The starting design is a 63-residue minibinder against a calycin-like domain-containing protein from Clostridia. Its opening strand pairs with a target strand, its first helix reaches an acidic loop, and its other two helices rest on a largely hydrophobic sheet surface. All structures and binding effects here are computed, with no experiments behind them.

Target: MNKKAIIAVNSTVLNDEEDLISVVTPGDFCEIEDGFKVQYDETELSGMKGTKTTIIIRKDSFDLIREGTTETKMEFVKNKRTVSMYKTPYGVMDLEIDTIRLNIDVSEDGGSINTIYILEIGEQPALKTNLNIDIKVQ

Starting binder: QYIKVRPSRRRRRDGERIMAQVPEEHKAEVRKQVHIFANQFLSPEAAVIVLRIMLQRIQAARQ

Predicted structure:
Amino acid sequence: MNKKAIIAVNSTVLNDEEDLISVVTPGDFCEIEDGFKVQYDETELSGMKGTKTTIIIRKDSFDLIREGTTETKMEFVKNKRTVSMYKTPYGVMDLEIDTIRLNIDVSEDGGSINTIYILEIGEQPALKTNLNIDIKVQ
Amino acid sequence: QYIKVRPSRRRRRDGERIMAQVPEEHKAEVRKQVHIFANQFLSPEAAVIVLRIMLQRIQAARQ
């Protein structure tokens, strides 16, 4: 059964909060066989109009999935490095996510995800990113 | 829906410096891809890295 929720996503560079991305959006939240699922629509504001974002939440991992006009999958697995490819009109880039810390506190009433990760792009790492996802069931 | 993307002053300056080197015929597409990337991967810093890579590839293709 889908519940209506407000999804808040906040991303900052660890120890340099001048760099930030903040998203607040209505979405859907439900329990699935082995975890939880969040879904919301992207808009022109993110440049991804026609994309649906899905967050699959498990005990010790979560996936951030985009499908539609853009397609990506970011896998955050506690203490693991995961790999994906990112396609652009200017070629493909290899992306690696190194999940350094992961705390998942989500129940049928919503909750939160916190992670610290490093994104490596073509062998060049970005700074450590602190990502928070809050799910507030309406 | 609310979205706020705020690169630091340094990231903004670096991004504009790199963008200035992008050939005019590529600027619109490059800006689009940087905006999309920042929002997909939730990182203005990573978007600057991607911008630099795209410039390098555009420059290499023109040589």

Each variant edits the best design so far and is compared with it.

## Variant 1: p.Arg57Lys

Binder Arg57 hydrogen-bonds to the backbone of target Tyr90 and Val92. Does p.Arg57Lys make the binder stickier?

Prediction: No, about equally sticky. Lysine gives up those bonds and lies against target Tyr90 and Gly91, suggesting that arginine's particular geometry is dispensable. The starting design stays.

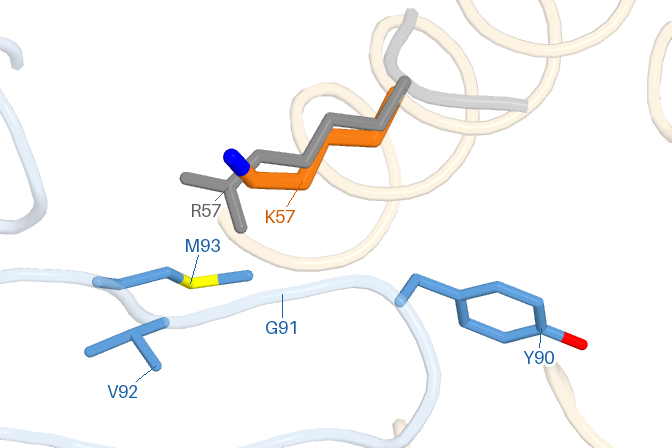
p.Arg57Lys near target Tyr90 and Val92, with the old side chain gray, the new one orange and target residues blue. In every panel, a dashed line is a polar contact in that particular model; the discussion ignores those that don't recur across predictions.

## Variant 2: p.Gln40Tyr/p.Glu45Leu

Binder Gln40 sits among target Met48, Arg66 and Thr72, hydrogen-bonding to Thr70 and Tyr86. Binder Glu45 touches target Ala126 and Leu127. Can I order p.Gln40Tyr/p.Glu45Leu without worrying about losing binding?

Prediction: No, binding likely drops. Tyrosine trades glutamine's side-chain bonds for one to target Thr72, and leucine reaches target Val13. Binder Phe37 loses target Leu95, Leu119 and Ile121, perhaps because the bulky tyrosine shifts their shared helix. Neither edit is kept.

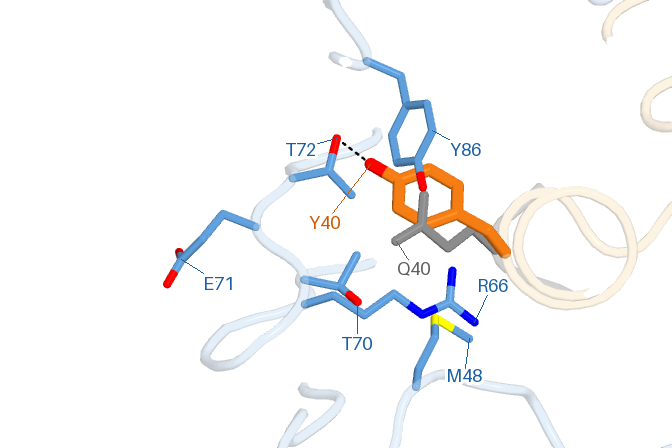
p.Gln40Tyr among target Met48, Arg66, Thr72 and Tyr86.

## Variant 3: p.Gln40Val/p.Glu45Arg

Binder Gln40 again starts bonded to target Thr70 and Tyr86, with binder Glu45 beside target Leu127. Does p.Gln40Val/p.Glu45Arg cost us any binding?

Prediction: No, it gains binding. Valine nestles against target Met48 and Thr72, keeping the backbone bond to Arg66. Arginine touches target Val13 and Leu127, and its backbone bonds to Asp19. A nonpolar side chain smaller than tyrosine may suit position 40, though either edit could be responsible. Both carry forward.

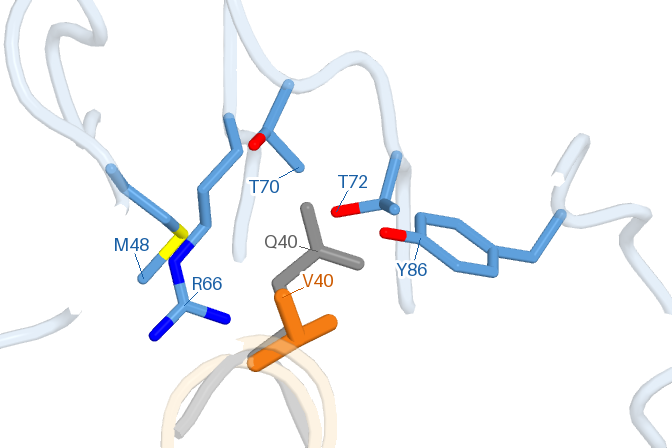
p.Gln40Val among target Met48, Arg66 and Thr72.

## Variant 4: p.Glu29Arg/p.Asn39Phe

In the second helix, binder Glu29 meets target Pro89 and Tyr90, and binder Asn39 meets target Ser46. Does p.Glu29Arg/p.Asn39Phe make the binder stickier?

Prediction: No, about equally sticky. Arginine keeps the same neighbors despite its reversed charge. Phenylalanine adds target Ile21 and Val23 without evident net benefit, and the pair is set aside.

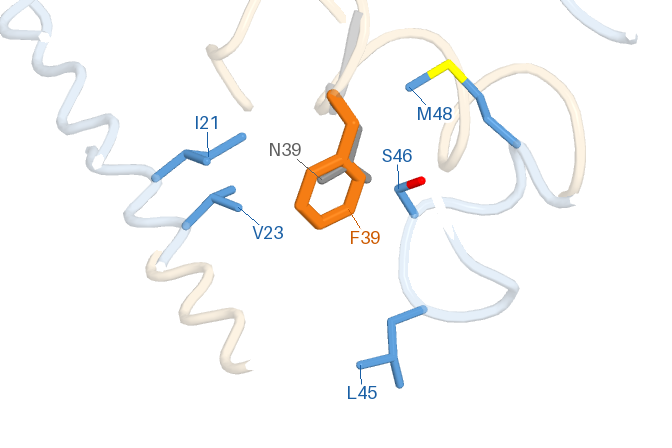
p.Asn39Phe near target Ile21, Val23 and Ser46.

## Variant 5: p.Ile3Val/p.Arg45Glu

Binder Ile3, on the strand, touches target Val23, Leu45 and Ser46; binder Arg45 touches target Val13 and Leu127. Can I order p.Ile3Val/p.Arg45Glu without risking binding?

Prediction: Yes, binding should hold steady. Valine loses target Ser46 but retains its hydrophobic partners, and glutamate returns to target Ala126 and Leu127. This tolerated reversal hints that binder Val40 drives the earlier gain. Neither edit is kept.

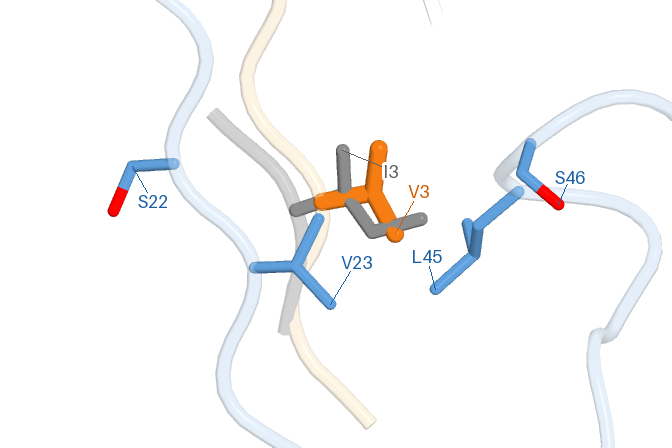
p.Ile3Val beside target Val23, Leu45 and Ser46.

## Variant 6: p.Ile3Thr/p.Val50Arg

Binder Ile3 covers target Val23 and Leu45, while binder Val50, in the third helix, meets target Met93 and Ile121. Does p.Ile3Thr/p.Val50Arg cost us any binding?

Prediction: Yes, a great deal is lost. Threonine retains only target Leu45, arginine lies against target Thr88 and Met93, and binder His26 leaves target Tyr90. Both edits put polar groups on greasy surfaces, so either could be at fault. Both are dropped.

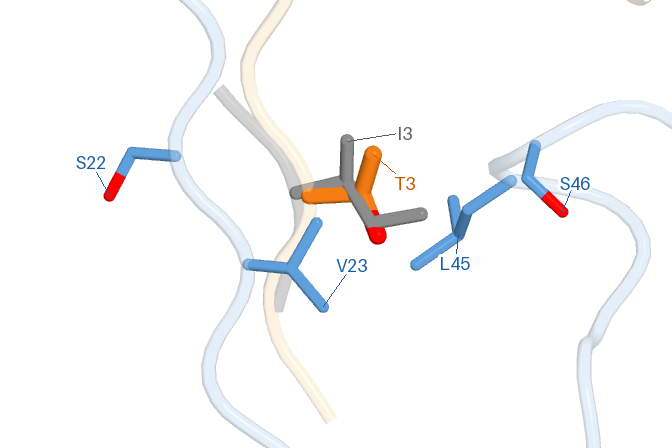
p.Ile3Thr beside target Val23, Leu45 and Ser46.

## Variant 7: p.Tyr2Leu/p.Phe37Trp

Binder Tyr2 pairs through its backbone with target Val24, and binder Phe37 leans on target Tyr86 and Thr88. Does p.Tyr2Leu/p.Phe37Trp make the binder stickier?

Prediction: No, about equally sticky. Tryptophan keeps target Tyr86, and leucine preserves the strand pairing, which probably needs no particular side chain. Neither edit is kept.

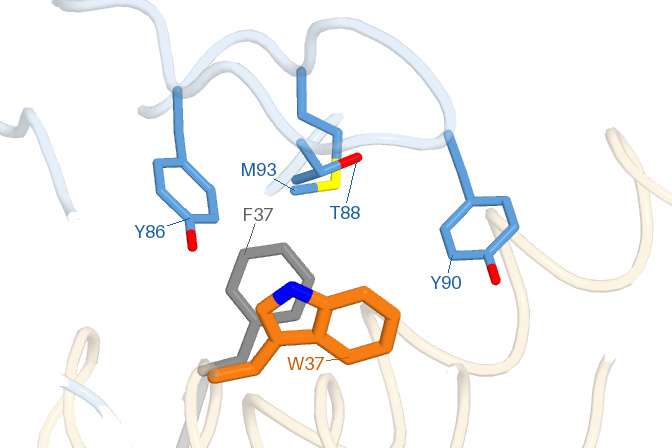
p.Phe37Trp near target Tyr86 and Thr88.

## Variant 8: p.Glu29Trp/p.Val40Leu

Binder Glu29 touches target Pro89 and Tyr90; binder Val40 touches target Met48 and Thr72. Can I order p.Glu29Trp/p.Val40Leu without losing binding?

Prediction: Yes, binding should hold steady. Tryptophan finds no lasting partner, while leucine extends to target Arg66 and Tyr86. Position 40 seems to accept either aliphatic residue, unless the edits offset each other. The pair is set aside.

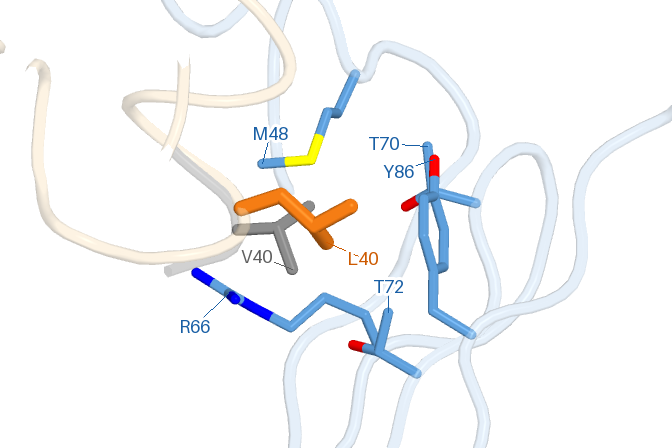
p.Val40Leu among target Met48, Arg66, Thr72 and Tyr86.

## Variant 9: p.Phe41Arg/p.Arg52Val

Binder Phe41 sits among target Met74, Tyr86, Leu95 and Leu119, while binder Arg52 only grazes target Gln124. Does p.Phe41Arg/p.Arg52Val cost us any binding?

Prediction: Yes, the loss is large. The new arginine loses target Tyr86 and Leu119, and valine makes no stable contact. Replacing an aromatic ring with a charge in a hydrophobic pocket is the likelier cause, though it is not tested alone. Both edits are dropped.

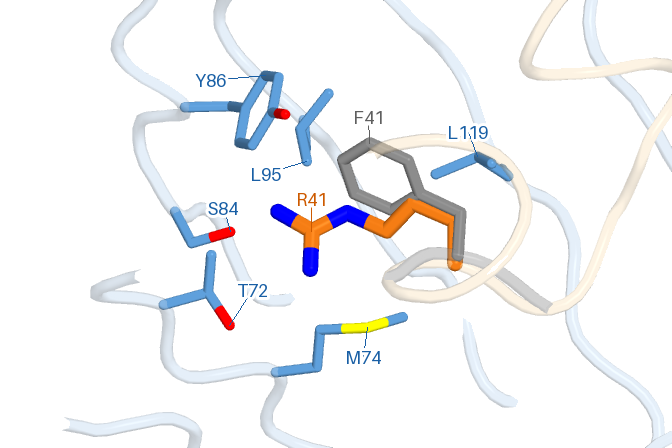
p.Phe41Arg among target Met74, Tyr86, Leu95 and Leu119.

## Variant 10: p.Lys4Tyr/p.Asn39Ala

Binder Lys4 pairs through its backbone with target Ser22, and binder Asn39 rests on target Ser46. Does p.Lys4Tyr/p.Asn39Ala make the binder stickier?

Prediction: No, less sticky. Those contacts survive and tyrosine adds target Leu20, although binder Val40 slips off target Thr72. The contacts do not clearly explain the drop, and neither edit is kept.

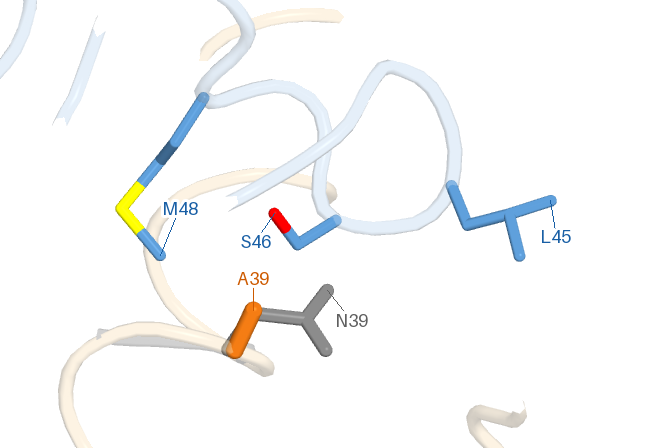
p.Asn39Ala near target Leu45, Ser46 and Met48.

## Variant 11: p.Tyr2Trp/p.Ser8Lys

Binder Tyr2 pairs with target Val24, and binder Ser8, in a loop, meets target Glu18 and Asp19. Can I order p.Tyr2Trp/p.Ser8Lys without worrying about binding?

Prediction: Yes, binding should hold steady. Tryptophan lies on target Val24, and lysine forms a salt bridge with target Asp16. Such bridges compete with water, which may limit the benefit. The pair is set aside.

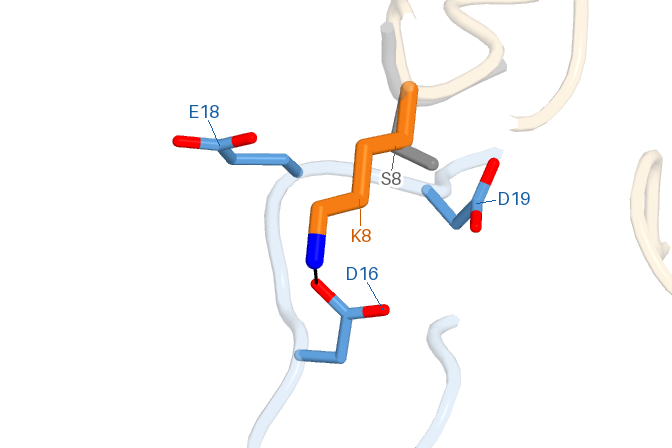
p.Ser8Lys beside target Asp16, Glu18 and Asp19.

## Variant 12: p.Arg11Thr

Binder Arg11, in the first helix, forms a salt bridge with target Asp16. Does p.Arg11Thr cost us any binding?

Prediction: No, it gains a great deal. Threonine touches and hydrogen-bonds to target Asp19, and binder Ser8 settles against that residue too. A short hydroxyl side chain may fit this loop more snugly than a long, flexible arginine. The edit, made alone, earns the credit and carries forward.

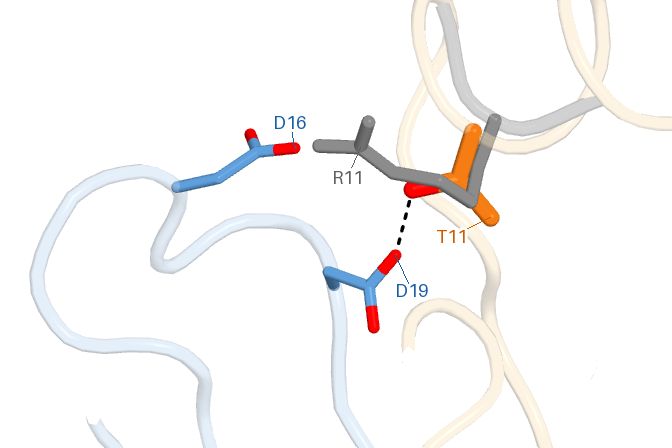
p.Arg11Thr beside target Asp16 and Asp19.

## Variant 13: p.Ala38Thr

Binder Ala38, in the second helix, just brushes target Ile21. Does p.Ala38Thr make the binder stickier?

Prediction: No, about equally sticky. Threonine's contact is just as faint, suggesting that neither side chain contributes much. Alanine stays.

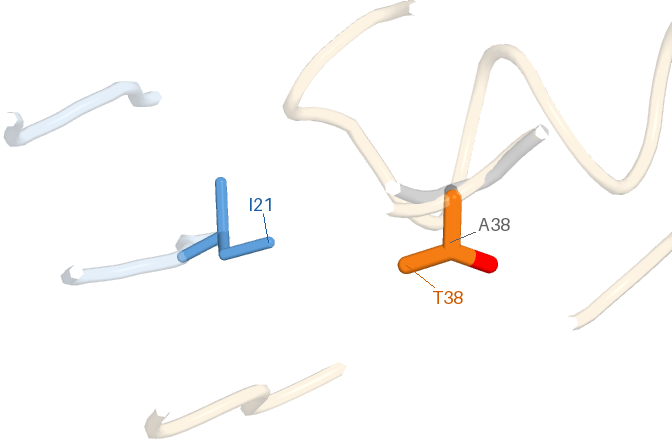
p.Ala38Thr near target Ile21.

## Variant 14: p.His35Phe

Binder His35 touches target Ser46 and hydrogen-bonds to the backbone of target Leu45 and Gly47. Can I order p.His35Phe without losing binding?

Prediction: Yes, binding should hold steady. Phenylalanine cannot form those bonds but lies across the same stretch, so packing may compensate. Histidine stays.

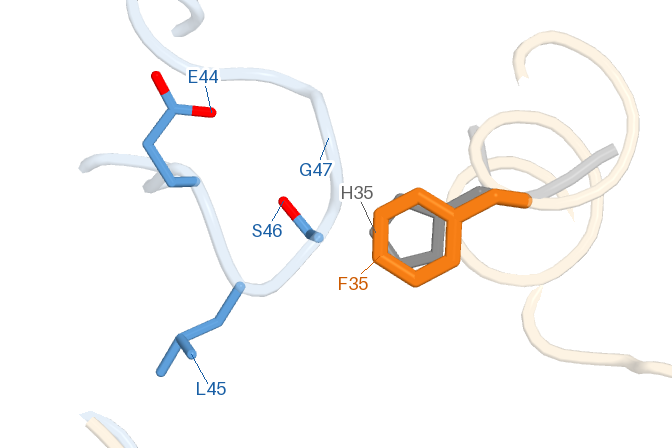
p.His35Phe beside target Leu45, Ser46 and Gly47.

## Variant 15: p.Val5Met/p.Phe37Trp

Binder Val5 touches target Ile21; binder Phe37 touches target Tyr86 and Thr88. Does p.Val5Met/p.Phe37Trp cost us any binding?

Prediction: No cost; binding holds. Methionine keeps the same partner, and tryptophan adds target Thr72 and Met93. Extra bulk appears tolerated but unrewarded, and neither edit is kept.

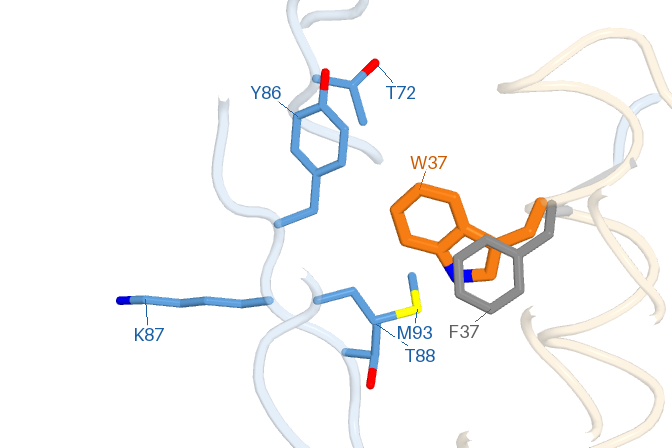
p.Phe37Trp among target Thr72, Tyr86, Thr88 and Met93.

## Variant 16: p.Tyr2Ile/p.Phe37Ala

Binder Tyr2 pairs with and rests on target Val24, while binder Phe37 meets target Tyr86 and Thr88. Does p.Tyr2Ile/p.Phe37Ala make the binder stickier?

Prediction: Yes, stickier. Isoleucine keeps the backbone pairing. Alanine still touches target Tyr86, which now also meets binder Val40, Phe41 and Val50. Removing the ring may let those neighbors close in, and isoleucine generally favors strands, so the credit cannot be divided. Both edits carry forward.

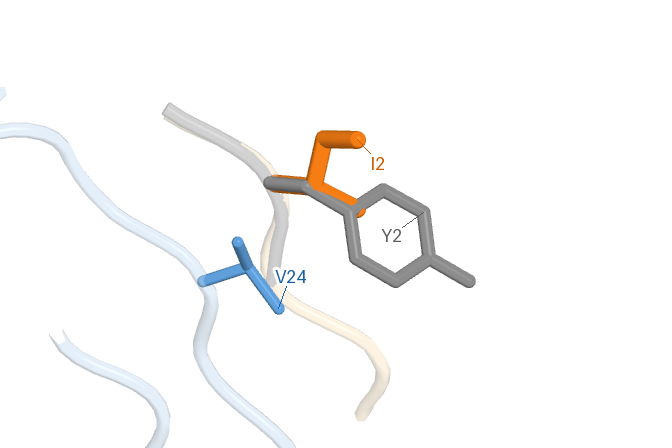
p.Tyr2Ile beside target Val24.

## The resulting design

The best design overall is variant 16, which carries p.Tyr2Ile/p.Arg11Thr/p.Phe37Ala/p.Gln40Val/p.Glu45Arg and is predicted to bind far better than the start.

Final binder: QIIKVRPSRRTRRDGERIMAQVPEEHKAEVRKQVHIAANVFLSPRAAVIVLRIMLQRIQAARQ

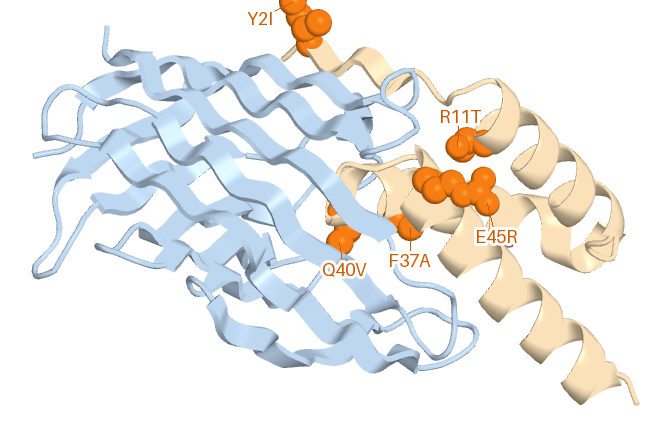
The final complex, with the target pale blue, the binder pale orange and side chains that differ from the start as orange spheres.

The predictions favor a binder strand paired with target Leu20 through Val24, with hydrophobic side chains at binder positions 3 and 5, followed by a threonine at 11 facing target Asp19. On the sheet, they favor binder Phe41 in the pocket around target Met74 and Leu95, valine or leucine at binder position 40, and a nonpolar residue at 50. Alanine at 37 does well together with isoleucine at 2, while binder positions 29, 35, 38 and 57 tolerate the replacements tried.

Above all, the predictions argue against charged or polar groups on the hydrophobic patches: the largest losses come with paired edits that include arginine at binder position 41, or arginine at 50 alongside threonine at 3. Tyrosine at 40 and the p.Lys4Tyr/p.Asn39Ala pair also warrant caution, and neither added bulk nor an added salt bridge reliably improves predicted binding.